Mutating a minibinder against a Flammeovirga peroxiredoxin

The target is a peroxiredoxin family protein from Flammeovirga: MNNPLSNIELRDKDGILYKLSLLKEESFSLILLNSVSSLRDISHLDLLAKHFEELKSNKTSPIVIVSQPESHLGKFLKKNKYSFPILSDPSSRISKILDCHIKKLKTSQRATIIFEEKYKERDRFIFMSTPQKHLDFLLNN

The starting binder: MRTPEEERKYRKYMRLFRKYLAVMKRMMRTGKATKDEALVAMYRLSEAASEVEPYIPPEALERLDRFYQRFVKRVYRRLFN

Every structure and outcome here is a computed prediction, untested by experiment.

1. Q: True or false: with isoleucine in place of Ser46 and valine in place of Glu62, the binder is predicted to hold the target less tightly than its parent, the best design so far.
A: True, and no reliable pose emerges. In the parent, here the starting binder, Ser46 lies against target Met128 and Glu62 forms a salt bridge with target Lys133. Isoleucine adds bulk and valine removes the charge; either could be responsible.

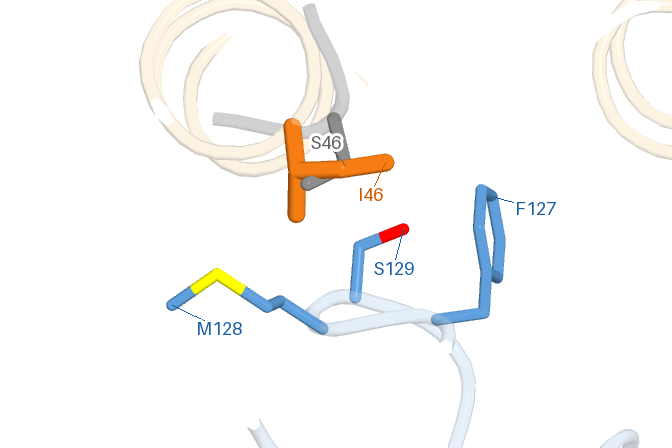
Isoleucine in place of Ser46 near target Phe127, Met128 and Ser129, with the old side chain gray, the new one orange and target residues blue. Dashes in these pictures mark polar contacts in a single prediction; only those that persist from model to model count as bonds in the text.

2. Q: Do leucine in place of Tyr43 and tryptophan in place of Arg77 sacrifice binding strength?
A: Yes, predicted strength falls, and the pose becomes uncertain. The parent's Tyr43 packs against target Ile102, Leu105, Thr107 and Met128, a spread that leucine may be too short to cover. Tryptophan also cannot reproduce Arg77's salt bridge to target Asp123, so the blame cannot be assigned.

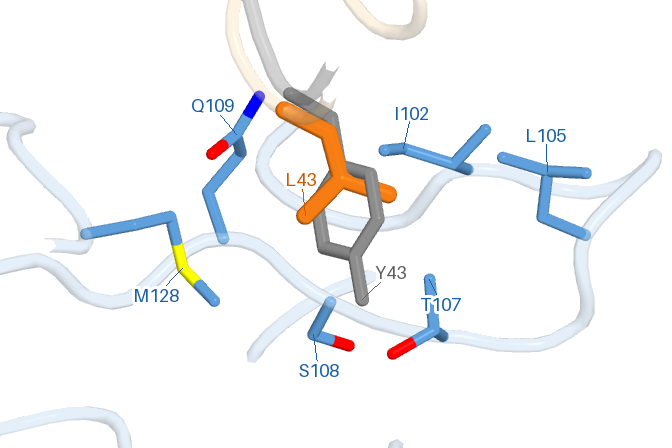
Leucine in place of Tyr43, with target Ile102, Leu105, Thr107 and Met128.

3. Q: Suppose we put threonine in place of Tyr43 and arginine in place of Glu62. Would the binder become poorer?
A: Yes, it is predicted to be poorer, with no dependable placement on the target. Threonine offers little of the ring's packing surface, and arginine brings a positive charge where glutamate pairs with target Lys133. Both are plausible causes.

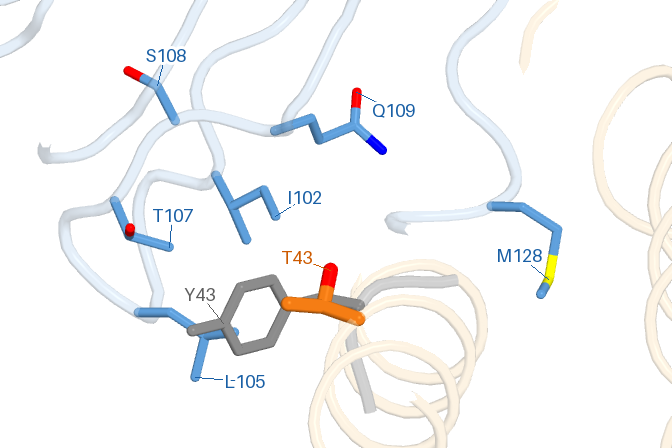
Threonine in place of Tyr43, with target Ile102, Leu105, Thr107 and Met128.

4. Q: True or false: proline in place of Val40 and lysine in place of Arg44 loosen binding.
A: True in the prediction, which cannot settle on a pose. Both original residues sit in the binder's second helix and touch target Leu105, with Val40 also reaching target Lys104. Proline tends to disrupt helices and is the likelier suspect, but it is not tested alone.

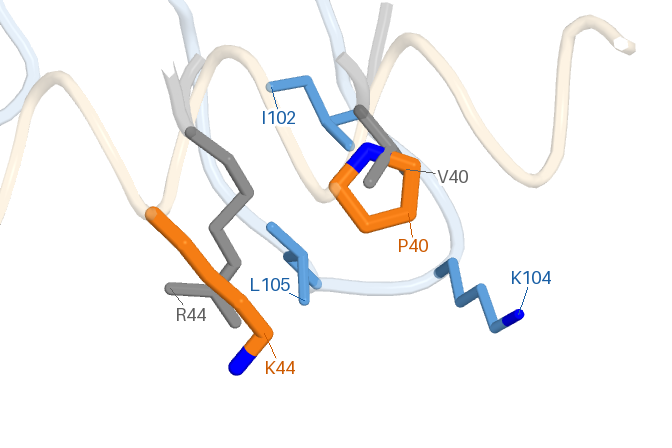
Proline in place of Val40 and lysine in place of Arg44, beside target Ile102, Lys104 and Leu105.

5. Q: Does leucine in place of both Tyr68 and Tyr76 cost binding strength?
A: Yes, computed binding weakens and the pose is unreliable. From the binder's third helix, Tyr68 rests on target Phe127, while Tyr76 packs against target Arg124 and Ile126 and hydrogen-bonds to Arg124 and the Asp99 backbone. Leucine has neither ring nor hydroxyl, and either replacement could matter. The starting binder remains the parent.

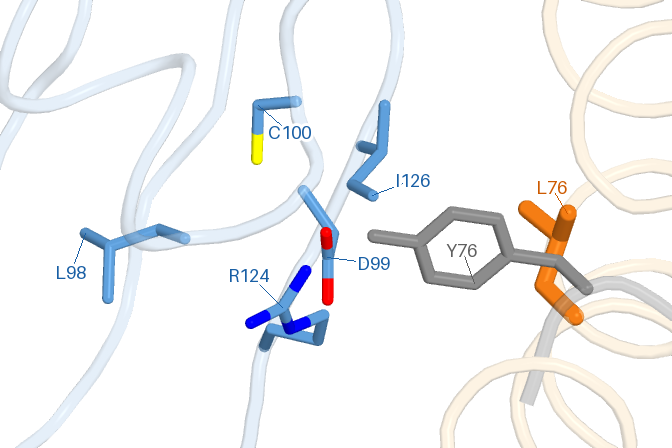
Leucine in place of Tyr76, near target Asp99, Arg124 and Ile126.

6. Q: Suppose the binder has glutamate in place of Leu79. Would it bind more poorly?
A: No, it is predicted to bind far better, and this design becomes the parent. Neither residue at this loop position keeps contact with the target. Elsewhere, binder Lys35 gains a salt bridge to target Asp99, and binder Tyr76 packs against that aspartate. The binder loses Tyr76's hydrogen bond to target Arg124 and the salt bridges from Glu62 and Arg77. The effect seems indirect, and these contacts do not explain its size.

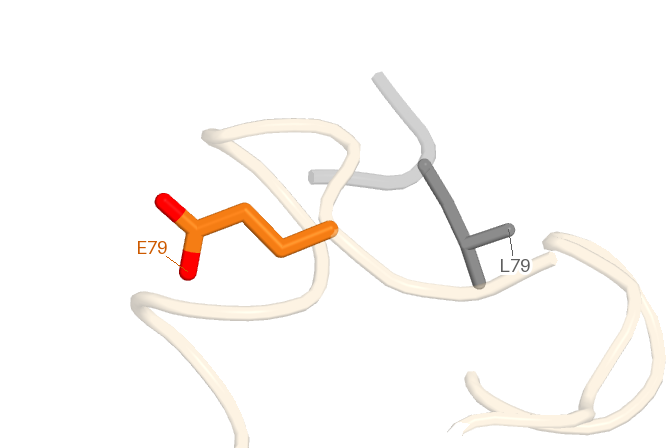
Glutamate in place of Leu79, with the earlier binder superimposed on the variant's pose and no target residue near enough to draw.

7. Q: True or false: isoleucine in place of Glu47 and glutamine in place of Tyr76 give a weaker binder.
A: True; predicted binding is far weaker, without a trustworthy pose. The parent's Glu47 only grazes target Met128, whereas Tyr76 packs against target Asp99, Arg124 and Ile126 and bonds to the Asp99 backbone. That points toward the missing ring, although the paired mutations leave it unproven.

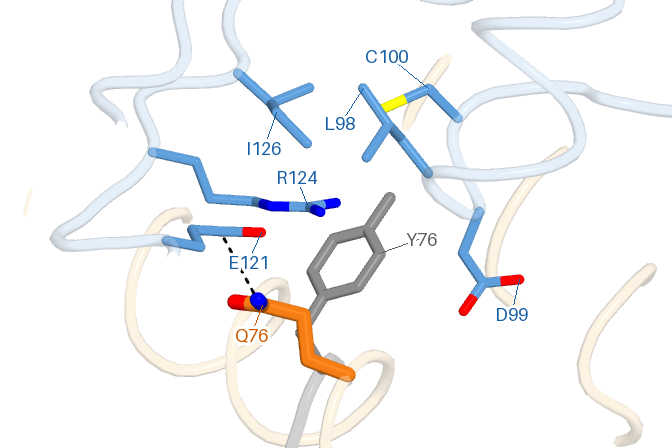
Glutamine in place of Tyr76, near target Asp99, Arg124 and Ile126.

8. Q: Does histidine in place of Leu39 sacrifice binding strength?
A: No, predicted strength improves, and the mutation is carried forward. The parent's Leu39 holds target Gln109 through a backbone hydrogen bond. Histidine keeps it, packs against target Ile102, and adds hydrogen bonds to Gln109 and the Asp99 backbone. A compact ring with polar nitrogens appears well suited to this partly polar site.

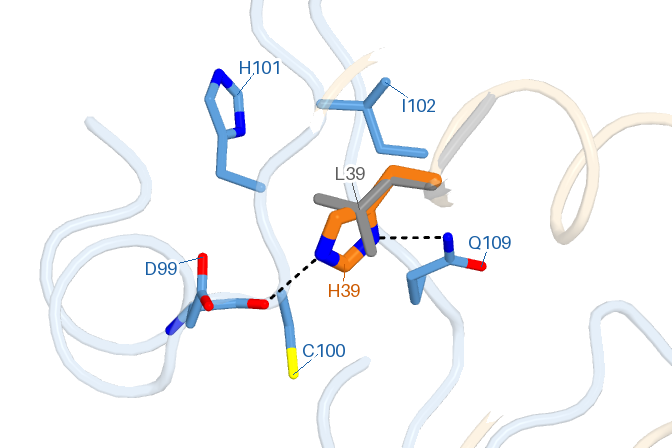
Histidine in place of Leu39, among target Asp99, Ile102 and Gln109.

9. Q: Suppose we put leucine in place of His39 and aspartate in place of Ser46. Would the binder suffer?
A: Yes, its modelled binding is much poorer. Leucine gives up histidine's added hydrogen bonds, undoing the previous gain. Asp46 forms salt bridges with target Arg40 and Arg110, but loses serine's packing on target Phe127 and its hydrogen bond to the Met128 backbone. The new salt bridges evidently fail to make up for the combined losses.

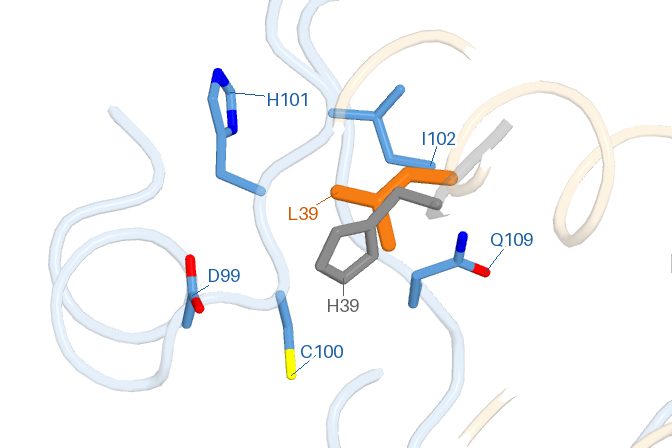
Leucine in place of His39, among target Asp99, Ile102 and Gln109.

10. Q: True or false: glutamate in place of Asp36 and phenylalanine in place of Leu45 weaken the binder's grip.
A: False; it is predicted to bind more tightly, and both mutations join the parent. Asp36 has no lasting target contact, but the longer glutamate hydrogen-bonds to the backbone of target Lys103 and Lys104 and packs against Lys104. Position 45 makes no steady contact either way. Binder Glu53 also gains a salt bridge to target Lys133, and Tyr68 takes over from Gln69 in bonding to the target's Ile126 backbone. Glutamate's reach is an attractive explanation, but phenylalanine may contribute.

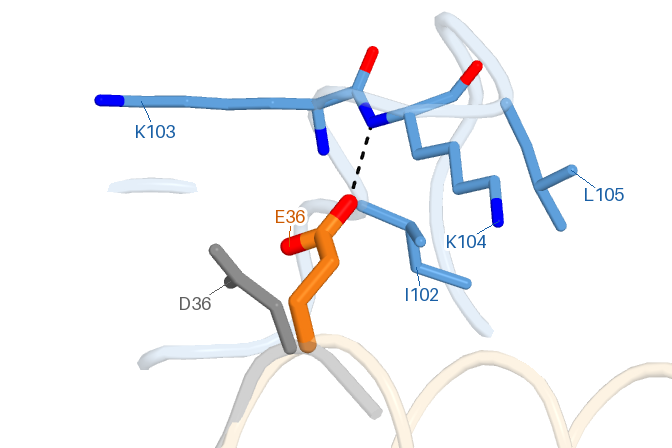
Glutamate in place of Asp36, beside target Lys103 and Lys104.

11. Q: Does lysine in place of Ser50 give up binding strength?
A: Yes, in the prediction it does, so serine stays. Ser50 hydrogen-bonds to target Ser129. Lysine merely packs there and brings its positive charge close to target Arg40, probably causing repulsion. Binder Tyr68 and Tyr76 also lose hydrogen bonds to target Ile126 and Arg124, respectively; the latter bond has reappeared in the parent.

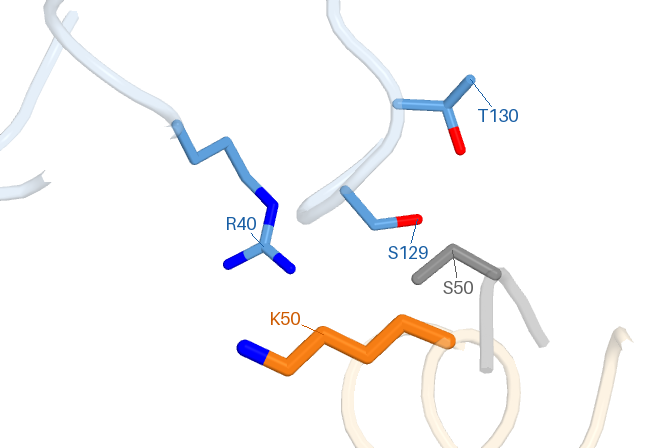
Lysine in place of Ser50, near target Arg40, Ser129 and Thr130.

12. Q: Suppose there were methionine in place of Tyr68. Would this be a poorer binder?
A: Yes, a far poorer one by prediction. Tyrosine packs against target Phe127 and hydrogen-bonds to the Ile126 backbone, while methionine keeps no steady contact. A new bond from binder Glu53 to target Thr130 does not compensate. This target strand seems to favor a rigid ring tipped with a hydroxyl.

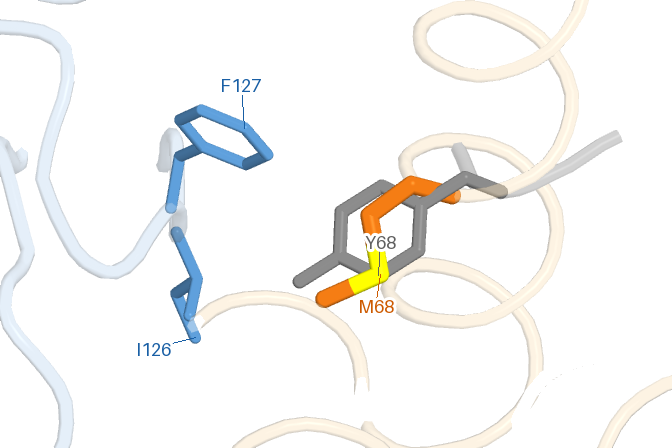
Methionine in place of Tyr68, beside target Ile126 and Phe127.

13. Q: True or false: leucine in place of Ala49 makes binding less tight.
A: False; predicted binding is roughly equal, and the parent is kept. Alanine just brushes target Phe127, and leucine packs against it. There appears to be room for a larger side chain, but the added contact brings no clear benefit.

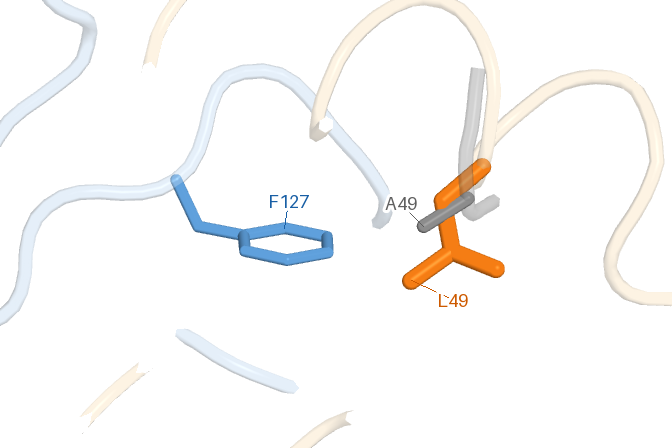
Leucine in place of Ala49, next to target Phe127.

14. Q: Does leucine in place of Ser46 sacrifice binding strength?
A: Yes, a great deal of predicted strength is lost. Leucine still packs against target Phe127 and Met128 but cannot make serine's hydrogen bond to the Met128 backbone. Binder Glu53 loses its salt bridge to target Lys133, and Tyr76 its bond to target Arg124, suggesting that the extra bulk disturbs the wider fit.

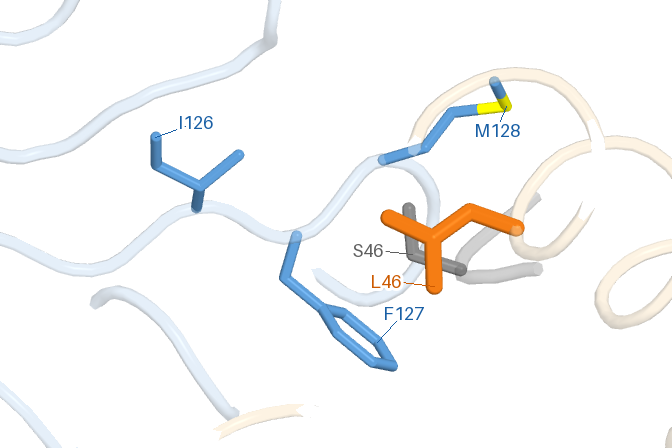
Leucine in place of Ser46, against target Ile126, Phe127 and Met128.

15. Q: Suppose we put arginine in place of Lys35 and glutamine in place of Ser46. Would binding deteriorate?
A: Yes, it is expected to be far weaker. Arginine preserves the salt bridge to target Asp99. Glutamine keeps the packing but, although polar, misses the bond to target Met128's backbone. The binder's Glu53 salt bridge and Tyr68 hydrogen bond also disappear. Arginine is not cleared, but the resemblance to the leucine design suggests that position 46 needs smallness as well as polarity.

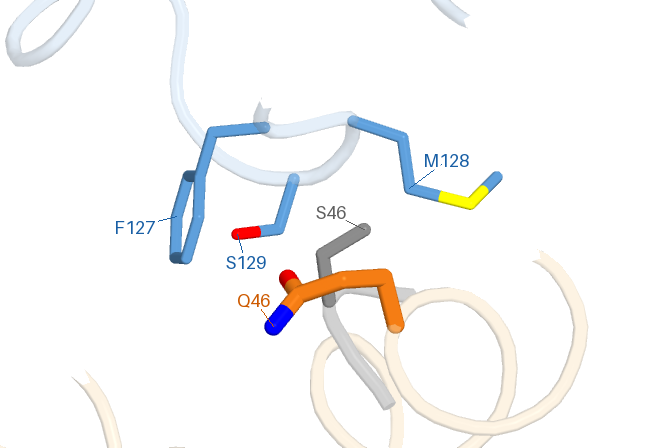
Glutamine in place of Ser46, near target Phe127, Met128 and Ser129.

16. Q: True or false: with tryptophan in place of Tyr43, the binder holds less tightly than the parent.
A: True, according to the prediction. Tryptophan retains contact with target Ile102, Leu105 and Thr107, and adds packing on Gln109 and a hydrogen bond to the Ser108 backbone. However, it loses target Met128. Tyrosine's ability to span from Ile102 to Met128 may matter more than those additions.

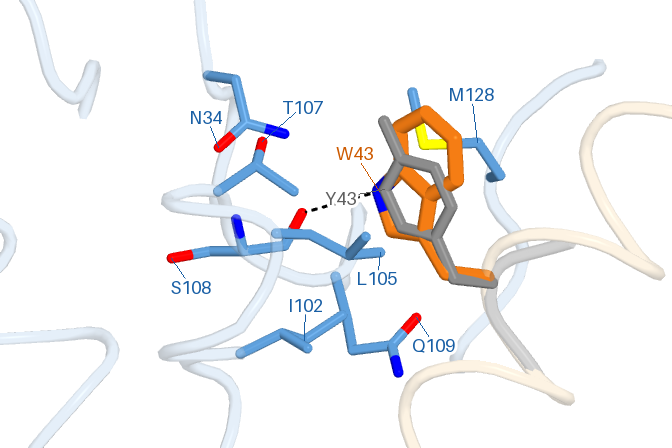
Tryptophan in place of Tyr43, among target Ile102, Leu105, Thr107, Ser108, Gln109 and Met128.

17. Q: Does tyrosine in place of His39 cost binding strength?
A: Yes, computed strength drops, so histidine stays. Tyrosine adds packing and a hydrogen bond at target Asp99, but keeps only the backbone bond to target Gln109. Despite some new contacts elsewhere, binder Tyr43 loses target Met128, Ser46 loses its packing on target Phe127, and Glu53 loses target Lys133. The longer ring may shift the binder's seating.

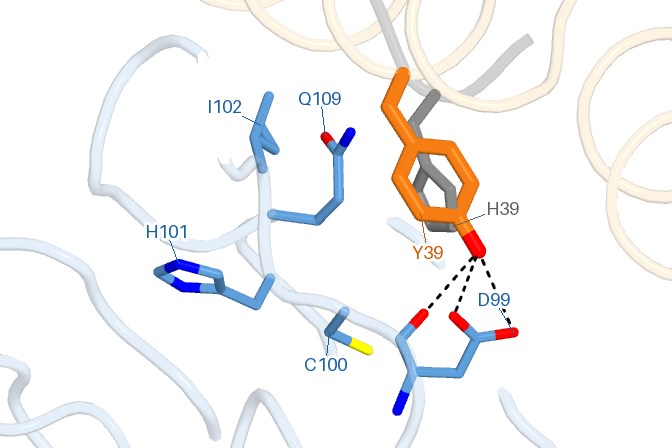
Tyrosine in place of His39, among target Asp99, Ile102 and Gln109.

The best design is the tenth, carrying Glu36, His39, Phe45 and Glu79. It is predicted to bind far better than the starting binder, with a confidently modelled interface.

Its sequence: MRTPEEERKYRKYMRLFRKYLAVMKRMMRTGKATKEEAHVAMYRFSEAASEVEPYIPPEALERLDRFYQRFVKRVYRREFN

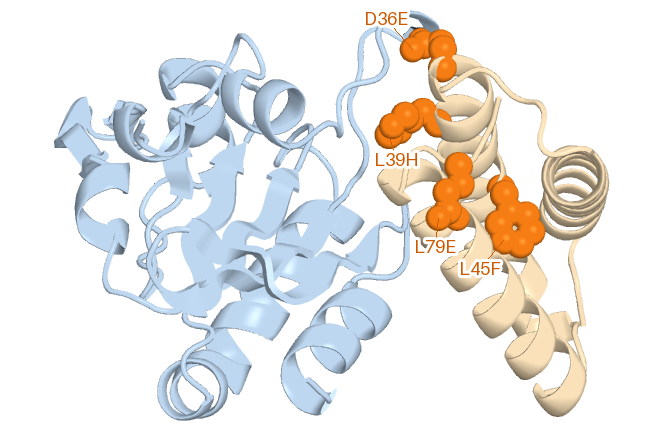
The final complex, with the target pale blue, the binder pale orange and the side chains that differ from the start as orange spheres.

What does this target want? Along its stretch from Asp99 to Gln109, the predictions favor a compact, hydrogen-bonding histidine at binder position 39 and a tyrosine at 43 that spans to target Met128. A positive side chain at binder position 35 pairs with target Asp99, and glutamate at 36 reaches the Lys103 and Lys104 backbone, though neither is tested alone.

Along target Arg124 to Ser129, the predictions favor small hydroxyl side chains at binder positions 46 and 50, tyrosine at 68 and probably tyrosine at 76. Binder Glu53 pairs with target Lys133. Away from direct contact, glutamate at binder position 79 is strongly preferred to leucine.

The predictions argue against extra bulk at binder position 46, larger rings at 39 or 43, removing the interface tyrosines, positive charge near target Arg40, and probably proline within the second helix.